Mutating a minibinder against an Agrococcus plasmid stabilization protein

The target is a plasmid stabilization protein from Agrococcus.

Target sequence: MTLSDWSEHPAARAELLAAADRLPIDVASMLIDAAERAVEDVLAHPDAWPALSTAETNATIRRRTIRPFRMGVVYVVADQRVRVLAYAHERREPGYWASRIEDST

Starting binder sequence: MNRRALRRLARKAKKQPKGFSNGQLLQILYVIKNPRATEEDRKKAKKKYEKLDEELQKEVDEFLKEN

The predicted pose of the binder on its target:
């Protein structure tokens, strides 16, 4: 199944831009490109990426890596839409994005 | 993306009186290049673009033409 409809939680966008602010501009541009490619991978194959363990809801939360950076796209699929919840660095506490699942604004 | 042109643009954006960070500049450039950008995203990017001085706006415009 290939999807094209997607949204990005405002906190996720803030995380990506904050990571970019800590990098030289050409490396920051590579991070943004890599995150975009990871989202494209998710849209092309929404169910192909590893599911995360969570007690939050019946929704399956998945993570697609952002290579070569130590970050991942954390997302759910709902109503044939991909909702990006986080661009999570691997050192962040697992599940910190959980409140974003029900946050529609 | 032309890395030399990007680095030059970033240096100039940081030097203007209101100073733009790498992330702020990339938010402008990313939204303009992204075919999936929402109307809200475009509005936010336009507001940031308008905070650049006119010389830098022209350089951003030229950079985007080379994509």
């Amino acid at each position: 199944m290939t999807l094209s409809d997607w949204s990005e939680h405002p906190a996720a966008r803030a995380e990506l831009l904050a990571a970019a602010d800590r990098l030289p501009i050409d490396v920051a541009s590579m991070l943004i490109d890599a995150a975009e490619r990871a989202v494209e991978d998710v849209l092309a194959h929404p169910d192909a990426w590893p599911a995360l363990s969570t007690a939050e809801t019946n929704a399956t939360i998945r993570r697609r890596t952002i290579r070569p950076f130590r970050m991942g796209v954390v997302y759910v699929v709902a109503d044939q839409r991909v909702r990006v919840l986080a661009y999570a660095h691997e050192r962040r506490e697992p599940g910190y994005w959980a409140s974003r699942i029900e946050d529609s604004t | 993306m032309n890395r030399r042109a990007l680095r030059r643009l970033a240096r100039k954006a940081k030097k203007q009186p209101k100073g733009f960070s790498n992330g702020q500049l990339l938010q402008i450039l990313y939204v303009i290049k992204n075919p999936r950008a929402t109307e809200e995203d475009r509005k936010k990017a336009k507001k940031k673009y308008e905070k650049l001085d006119e010389e830098l706006q022209k350089e951003v415009d030229e950079f985007l033409k080379e994509n």

All structures here are computed models, so every effect on binding is a prediction rather than a measurement.

Variant 1. Binder Leu26 goes to Met and Tyr30 to Leu, both in helix 2. The leucine lies against target Ile25, Ala28 and Ser29, the tyrosine against target Ile32 and Glu36. As a result of these mutations, predicted affinity is lost, and the starting design remains the baseline. The variant has no reliable placement on the target, so either side chain could be the poorer fit.

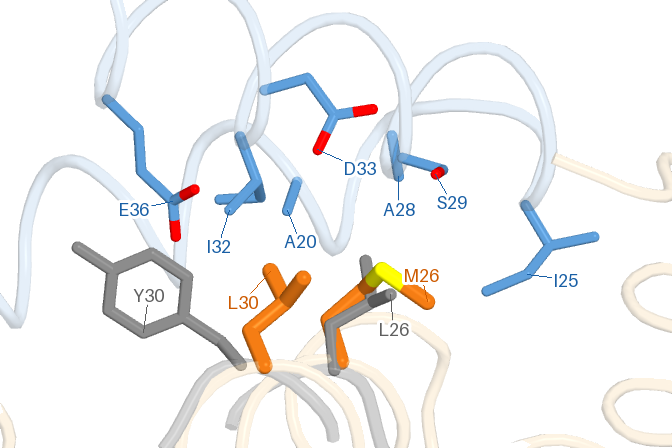
Leu26 to Met and Tyr30 to Leu near target Ile25, Ile32 and Glu36, with old side chains gray, new ones orange and target residues blue. Throughout, dashed lines are the polar contacts of just the one model drawn; the text follows the consensus of the predictions, so the two can differ.

Variant 2. Binder Gln24 goes to Ser and Leu26 to Glu. The glutamine only grazes target Asp21, while the leucine covers the patch around target Ile25. According to the model, the pair greatly decreases binding. No convincing complex emerges, and I suspect the cost of putting a carboxylate on a largely nonpolar surface.

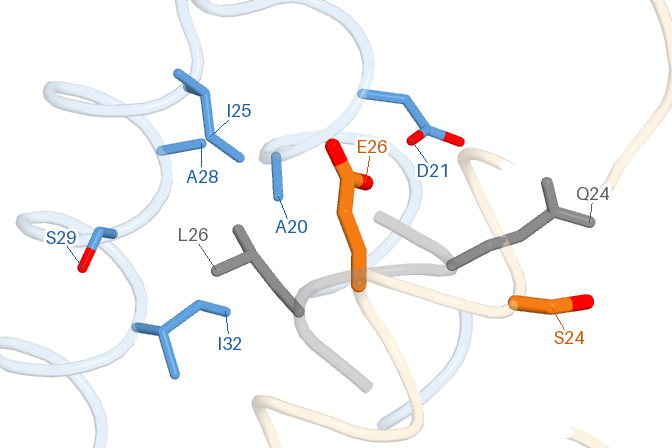
Gln24 to Ser and Leu26 to Glu, overlaid on the baseline pose, near target Asp21, Ile25 and Ala28.

Variant 3. Binder Gly23 and Arg36 both go to Lys. The glycine's backbone, in helix 2, hydrogen-bonds to target Asp21; the loop arginine rests on target Trp6 and Leu43 and forms a salt bridge with target Glu40. Carrying both lysines, the binder is expected to attach less firmly. Its position is uncertain, but a long side chain may not fit where glycine brings the backbone so close.

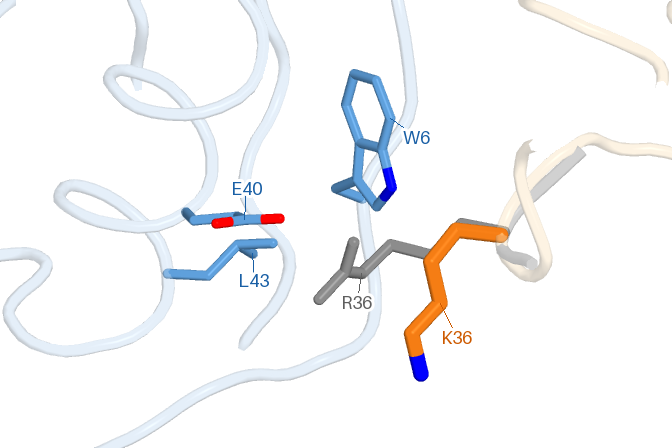
Arg36 to Lys, overlaid on the baseline pose, near target Trp6, Glu40 and Leu43.

Variant 4. Binder Leu6, which meets target Ile25 from helix 1, goes to Ile, and Gly23, the partner of target Asp21, goes to Gln. With these mutations, the modelled interaction is weaker than the baseline's. Again there is no dependable pose. Crowding at position 23 would explain this result and the previous one, though the branched isoleucine may contribute.

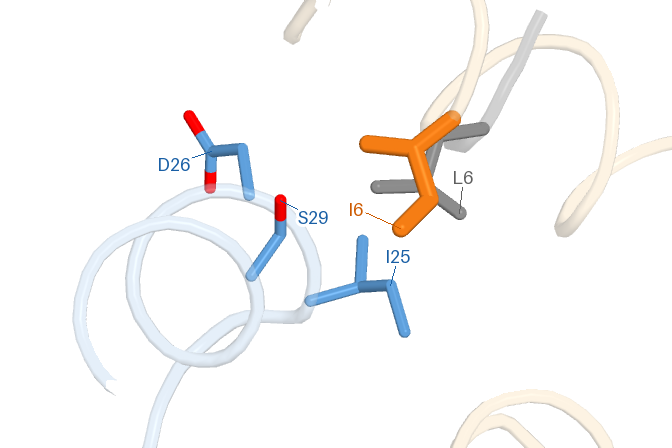
Leu6 to Ile beside target Ile25, Asp26 and Ser29.

Variant 5. Binder Gln27 goes to His and Tyr30 to Ser. The glutamine contacts target Leu17, and the tyrosine, a turn further along helix 2, contacts target Ile32 and Glu36. As a result, predicted affinity is gained, and this variant becomes the baseline. His27 lies against target Arg13 as well as Leu17, while Ser30 hardly reaches the tyrosine's former partners. Binder Leu26 picks up target Ile32, binder Thr38 meets target Trp6, and binder Arg36 trades its packing against target Trp6 and Leu43 for packing against target Glu40. Removing the bulky ring may let the helix settle better, but the histidine could matter just as much.

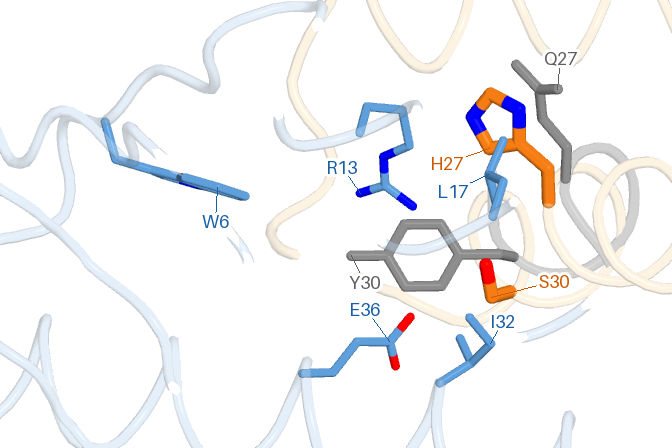
Gln27 to His and Tyr30 to Ser among target Arg13, Leu17, Ile32 and Glu36.

Variant 6. Binder Ala10, in helix 1, goes to Ile, and Asn22, in helix 2, to His. Both original residues touch target Ile25, and the asparagine also hydrogen-bonds to the backbone of target Leu23. In the model, these mutations sharply decrease binding. The binder cannot be placed with confidence, perhaps because the larger side chains overfill the space around target Ile25.

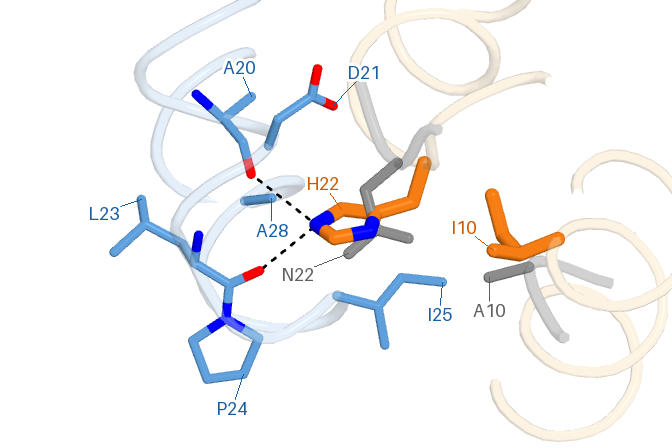
Ala10 to Ile and Asn22 to His near target Leu23, Pro24 and Ile25.

Variant 7. Binder Asp41 goes to Asn and Asp53 to Ser. Asp41, in helix 3, forms a salt bridge with target Arg13 but also sits near the like charge of target Glu8; binder Asp53, in a loop, has no lasting target contact. Carrying these mutations, the binder is predicted to attach far more firmly, and both join the baseline. Asn41 hydrogen-bonds to target Glu8, while binder Arg36 stops packing against target Glu40. Turning a repulsion into a hydrogen bond probably outweighs the lost salt bridge, although Asn41 is not tested apart from Ser53.

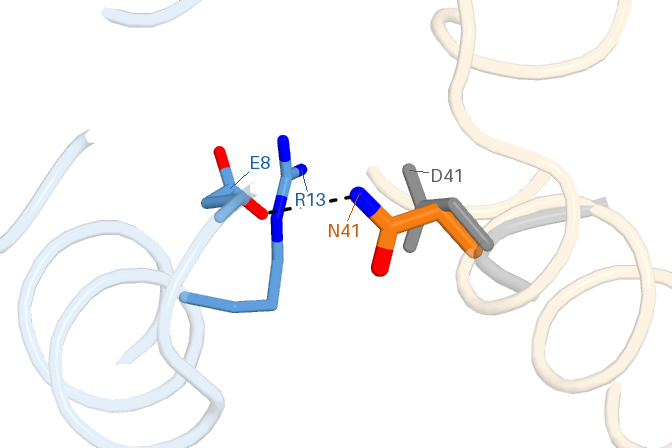
Asp41 to Asn with target Glu8 and Arg13.

Variant 8. Binder Asn22 goes to Phe and Ser30 to Pro. The asparagine bonds to the backbone of target Leu23, and the serine skims target Ile32 and Glu36. With this pair, the computed interaction is much weaker than the baseline's. No trustworthy pose results, and both mutations are suspect: phenylalanine cannot make the side-chain hydrogen bond, and proline tends to disrupt a helix.

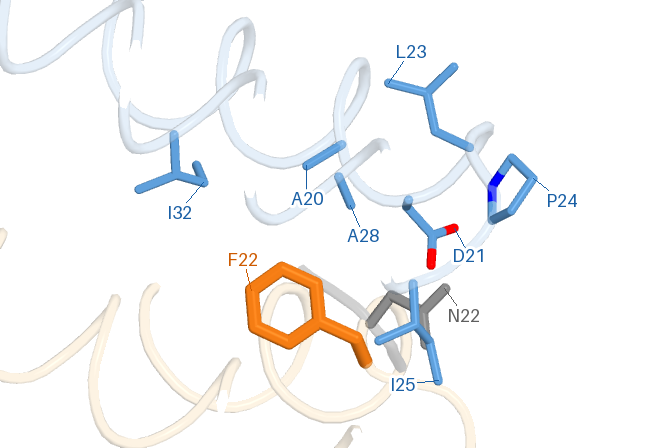
Asn22 to Phe near target Asp21, Leu23 and Ile25.

Variant 9. Binder Asn2, near the amino terminus, goes to Asp, and Arg42, in helix 3, to Lys. Neither original residue consistently touches the target. Predicted affinity is essentially neither gained nor lost, and the baseline stays. The new residues also remain off the interface, which probably explains the result; binder Arg36 regains its packing against target Glu40 without evident benefit.

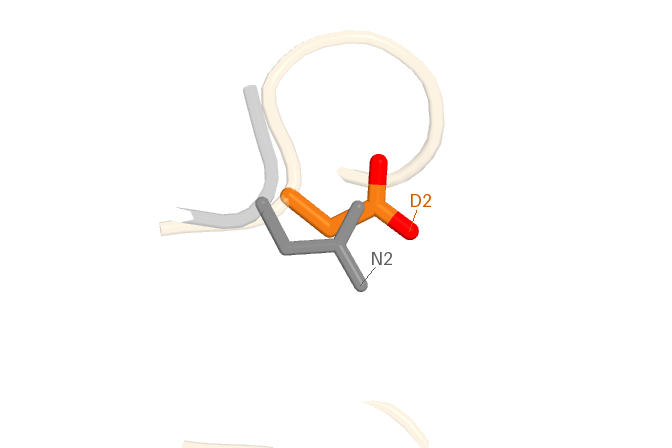
Asn2 to Asp, with no target residue close enough to draw.

Variant 10. Binder Lys44, which brushes target Pro10 from helix 3, goes to Asp, and Leu64, off the interface in helix 4, goes to Ile. According to the model, binding is about unaffected, and neither mutation is kept. Neither new side chain holds a target contact, so the light touch on target Pro10 seems dispensable.

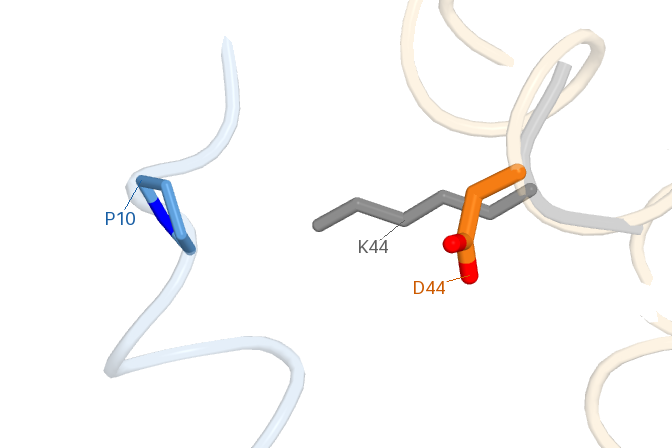
Lys44 to Asp with target Pro10.

Variant 11. Binder Ser30 goes to Gln and binder Glu40, in helix 3, to Ser. The serine just reaches target Ile32 and Glu36, and the glutamate grazes target Glu8 and Pro10. So changed, the binder is expected to attach less firmly. Yet Gln30 hydrogen-bonds to target Arg13 and Glu36 and packs against target Ile32 and Glu36. Binder Asn34 also bonds to target Glu36, and binder Arg36 gains a salt bridge with target Glu40, while binder Ser40 has no steady partner. These mostly richer contacts do not explain the loss.

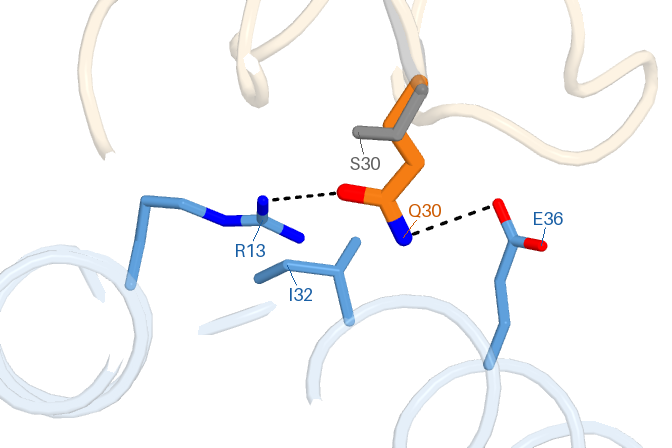
Ser30 to Gln with target Arg13, Ile32 and Glu36.

Variant 12. Binder Gly23 and Asn41, which hydrogen-bond to target Asp21 and Glu8 respectively, both go to Tyr. Carrying the tyrosines, the binder forms a predicted interaction far weaker than the baseline's. The model finds no settled arrangement. A ring at position 23 plausibly crowds the target helix, and replacing Asn41 may sacrifice a useful bond too.

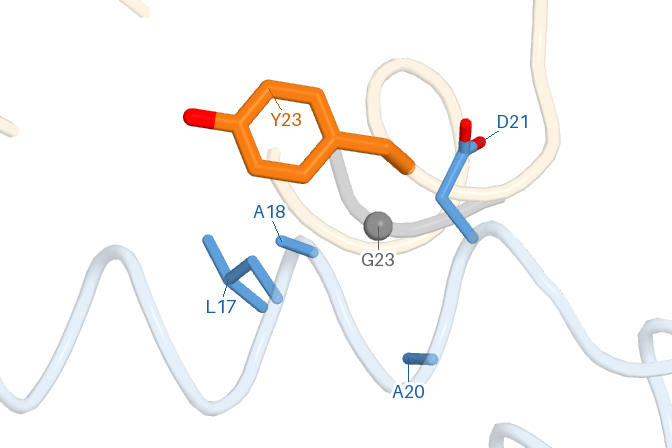
Gly23 to Tyr near target Leu17, Ala20 and Asp21.

Variant 13. Binder Arg7 goes to Lys and Arg36 to Asn. Arg7, in helix 1, lies against target Ile25 and forms a salt bridge with target Asp26; binder Arg36 now makes a backbone hydrogen bond to target Trp6. As a result of the swaps, computed affinity is about unchanged, and the baseline stands. These contacts all survive, presumably because lysine keeps the positive charge and a backbone bond needs no particular side chain.

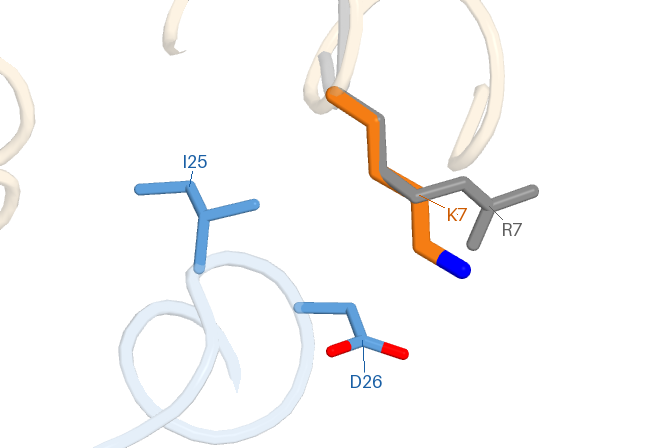
Arg7 to Lys beside target Ile25 and Asp26.

Variant 14. Binder Asn22 and Leu26 both go to Gln. The asparagine bonds to the backbone of target Leu23, and the leucine spans target Ile25, Ala28, Ser29 and Ile32. In the model, the pair decreases binding severely. Without a credible pose I can only infer that the extra methylene misplaces the amide at position 22, or that a polar group suits the leucine's patch poorly.

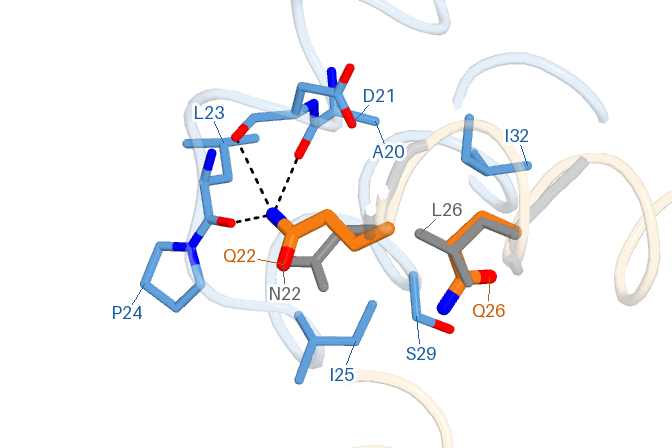
Asn22 to Gln and Leu26 to Gln near target Leu23, Ile25 and Ile32.

Variant 15. Binder Leu26, on the patch between target Ile25 and Ile32, goes to Glu, and binder Arg36, whose backbone bonds to target Trp6, goes to Gly. With these mutations, the binder is predicted to attach far less firmly. Its placement is unresolved. As in variant 2, charge on that patch is the likely problem, though glycine could also loosen the loop.

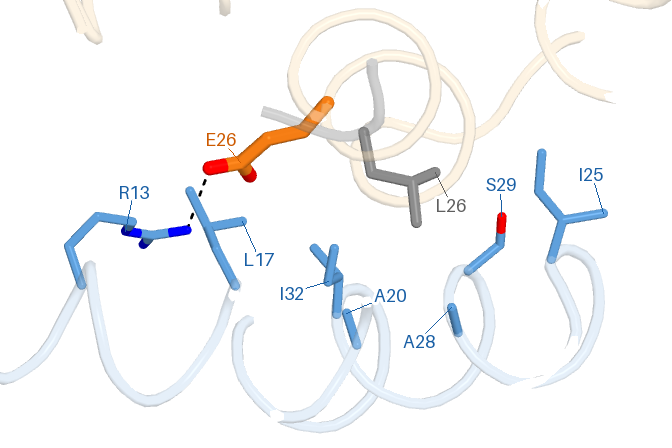
Leu26 to Glu among target Ile25, Ala28, Ser29 and Ile32.

Variant 16. Binder Leu6 and Glu40 both go to Ala. The leucine rests on target Ile25, and the glutamate lightly touches target Glu8 and Pro10. Carrying the alanines, the binder forms a weaker modelled interaction than the baseline does. Ala6 scarcely reaches target Ile25 and binder Ala40 keeps no contact, although binder Arg36 gains packing against target Glu40. Lost hydrophobic contact is a reasonable explanation, but variant 11 also replaces binder Glu40, so that residue may matter more than it appears.

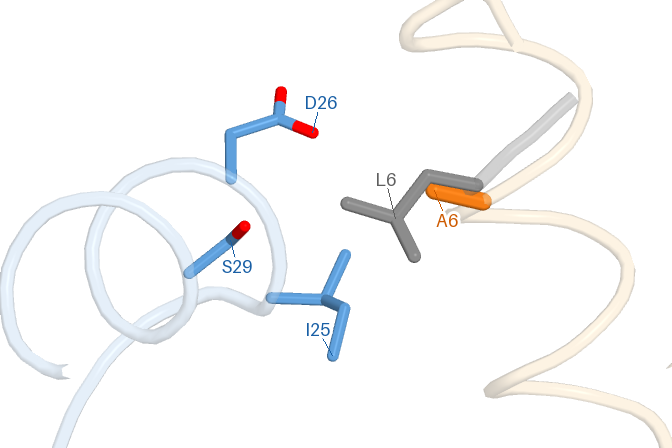
Leu6 to Ala beside target Ile25, Asp26 and Ser29.

Variant 17. Binder Ser21, a loop residue that hydrogen-bonds to target Asp21, goes to Ala, and binder Leu26, on the patch around target Ile25, goes to Glu. As a result, much predicted affinity is lost. Ala21 touches target Asp21 without the bond, and binder Glu26 retains only target Ser29 and Ile32. The binder shifts: its His27 reaches target Ile32, while its Leu6, Arg7 and Ala10 all leave target Ile25. The glutamate probably unseats this hydrophobic cluster, with the missing hydrogen bond perhaps adding to the cost.

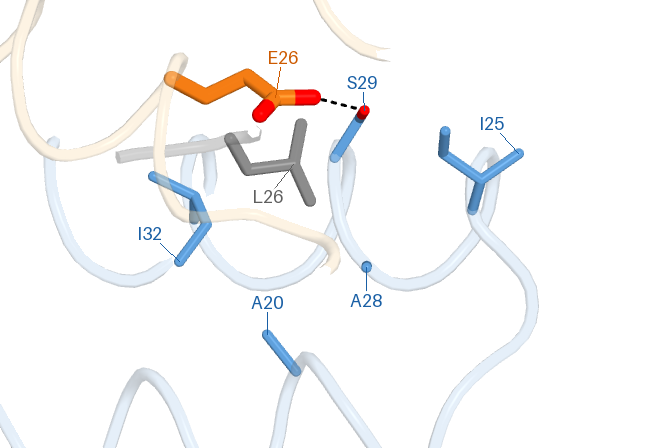
Leu26 to Glu with target Ala20, Ile25, Ser29 and Ile32.

Variant 18. Binder His27, against target Arg13 and Leu17, goes to Tyr, and binder Asn34, a loop residue touching target Glu36, goes to Lys. According to the model, binding decreases greatly. Tyr27 nevertheless keeps the histidine's partners, and Lys34 forms a salt bridge with target Glu36. The contacts leave this loss unexplained.

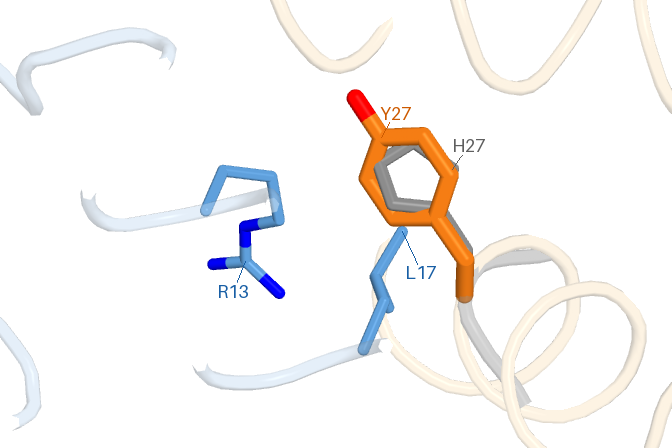
His27 to Tyr with target Arg13 and Leu17.

Variant 19. Binder Asn22 goes to His and Asn41 to Lys. The asparagines hydrogen-bond to the backbone of target Leu23 and to target Glu8, respectively. Carrying this pair, the binder is expected to attach much less firmly. His22 preserves the backbone bond and touches target Pro24 and Ile25, and binder Ser30 gains a bond to target Glu36, but binder Lys41 leaves target Glu8 and only brushes target Trp6. That points toward position 41, although His22 also features in the large loss of variant 6.

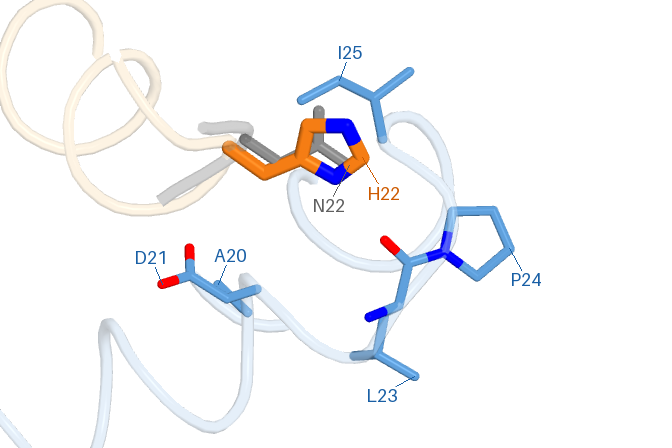
Asn22 to His near target Leu23, Pro24 and Ile25.

The best design overall is variant 7, which carries Gln27 to His, Tyr30 to Ser, Asp41 to Asn and Asp53 to Ser. It is predicted to bind far better than the starting design, with a confidently modelled interface.

Final binder sequence: MNRRALRRLARKAKKQPKGFSNGQLLHILSVIKNPRATEENRKKAKKKYEKLSEELQKEVDEFLKEN

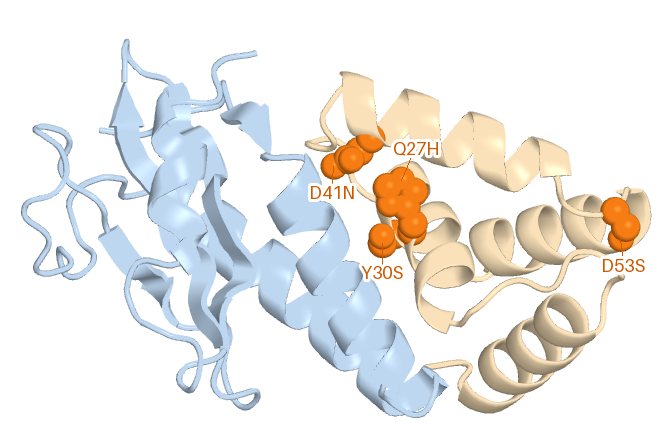
The whole final complex, with the target pale blue, the binder pale orange and side chains that differ from the start as orange spheres.

The predictions favor a binder that surrounds target Ile25 with snug nonpolar contacts. Binder Leu6 and Ala10 approach it from helix 1, while binder Leu26 extends the contact toward target Ile32; every variant with Glu or Gln at position 26 fares far worse. Alongside, either Arg or Lys at binder position 7 can pair with target Asp26.

Around the start of helix 2, the models prefer compact hydrogen-bonding residues: binder Ser21 and Gly23 for target Asp21, and binder Asn22 for the backbone of target Leu23. Further along the binder, they favor His27 against target Arg13 and Leu17, combined with a small Ser30, and a neutral Asn41 to bond with target Glu8. Binder Asn34 rests on target Glu36, and target Trp6 is met by binder Thr38 and the backbone at position 36, where Arg and Asn serve about equally.

The predictions argue against enlarging binder positions 22 and 23, putting charge at 26 or 41, shrinking Leu6, or placing proline in helix 2. Added contacts with target Glu36 are no guarantee of better predicted binding. Because every variant changes two residues, each single-position preference remains an inference.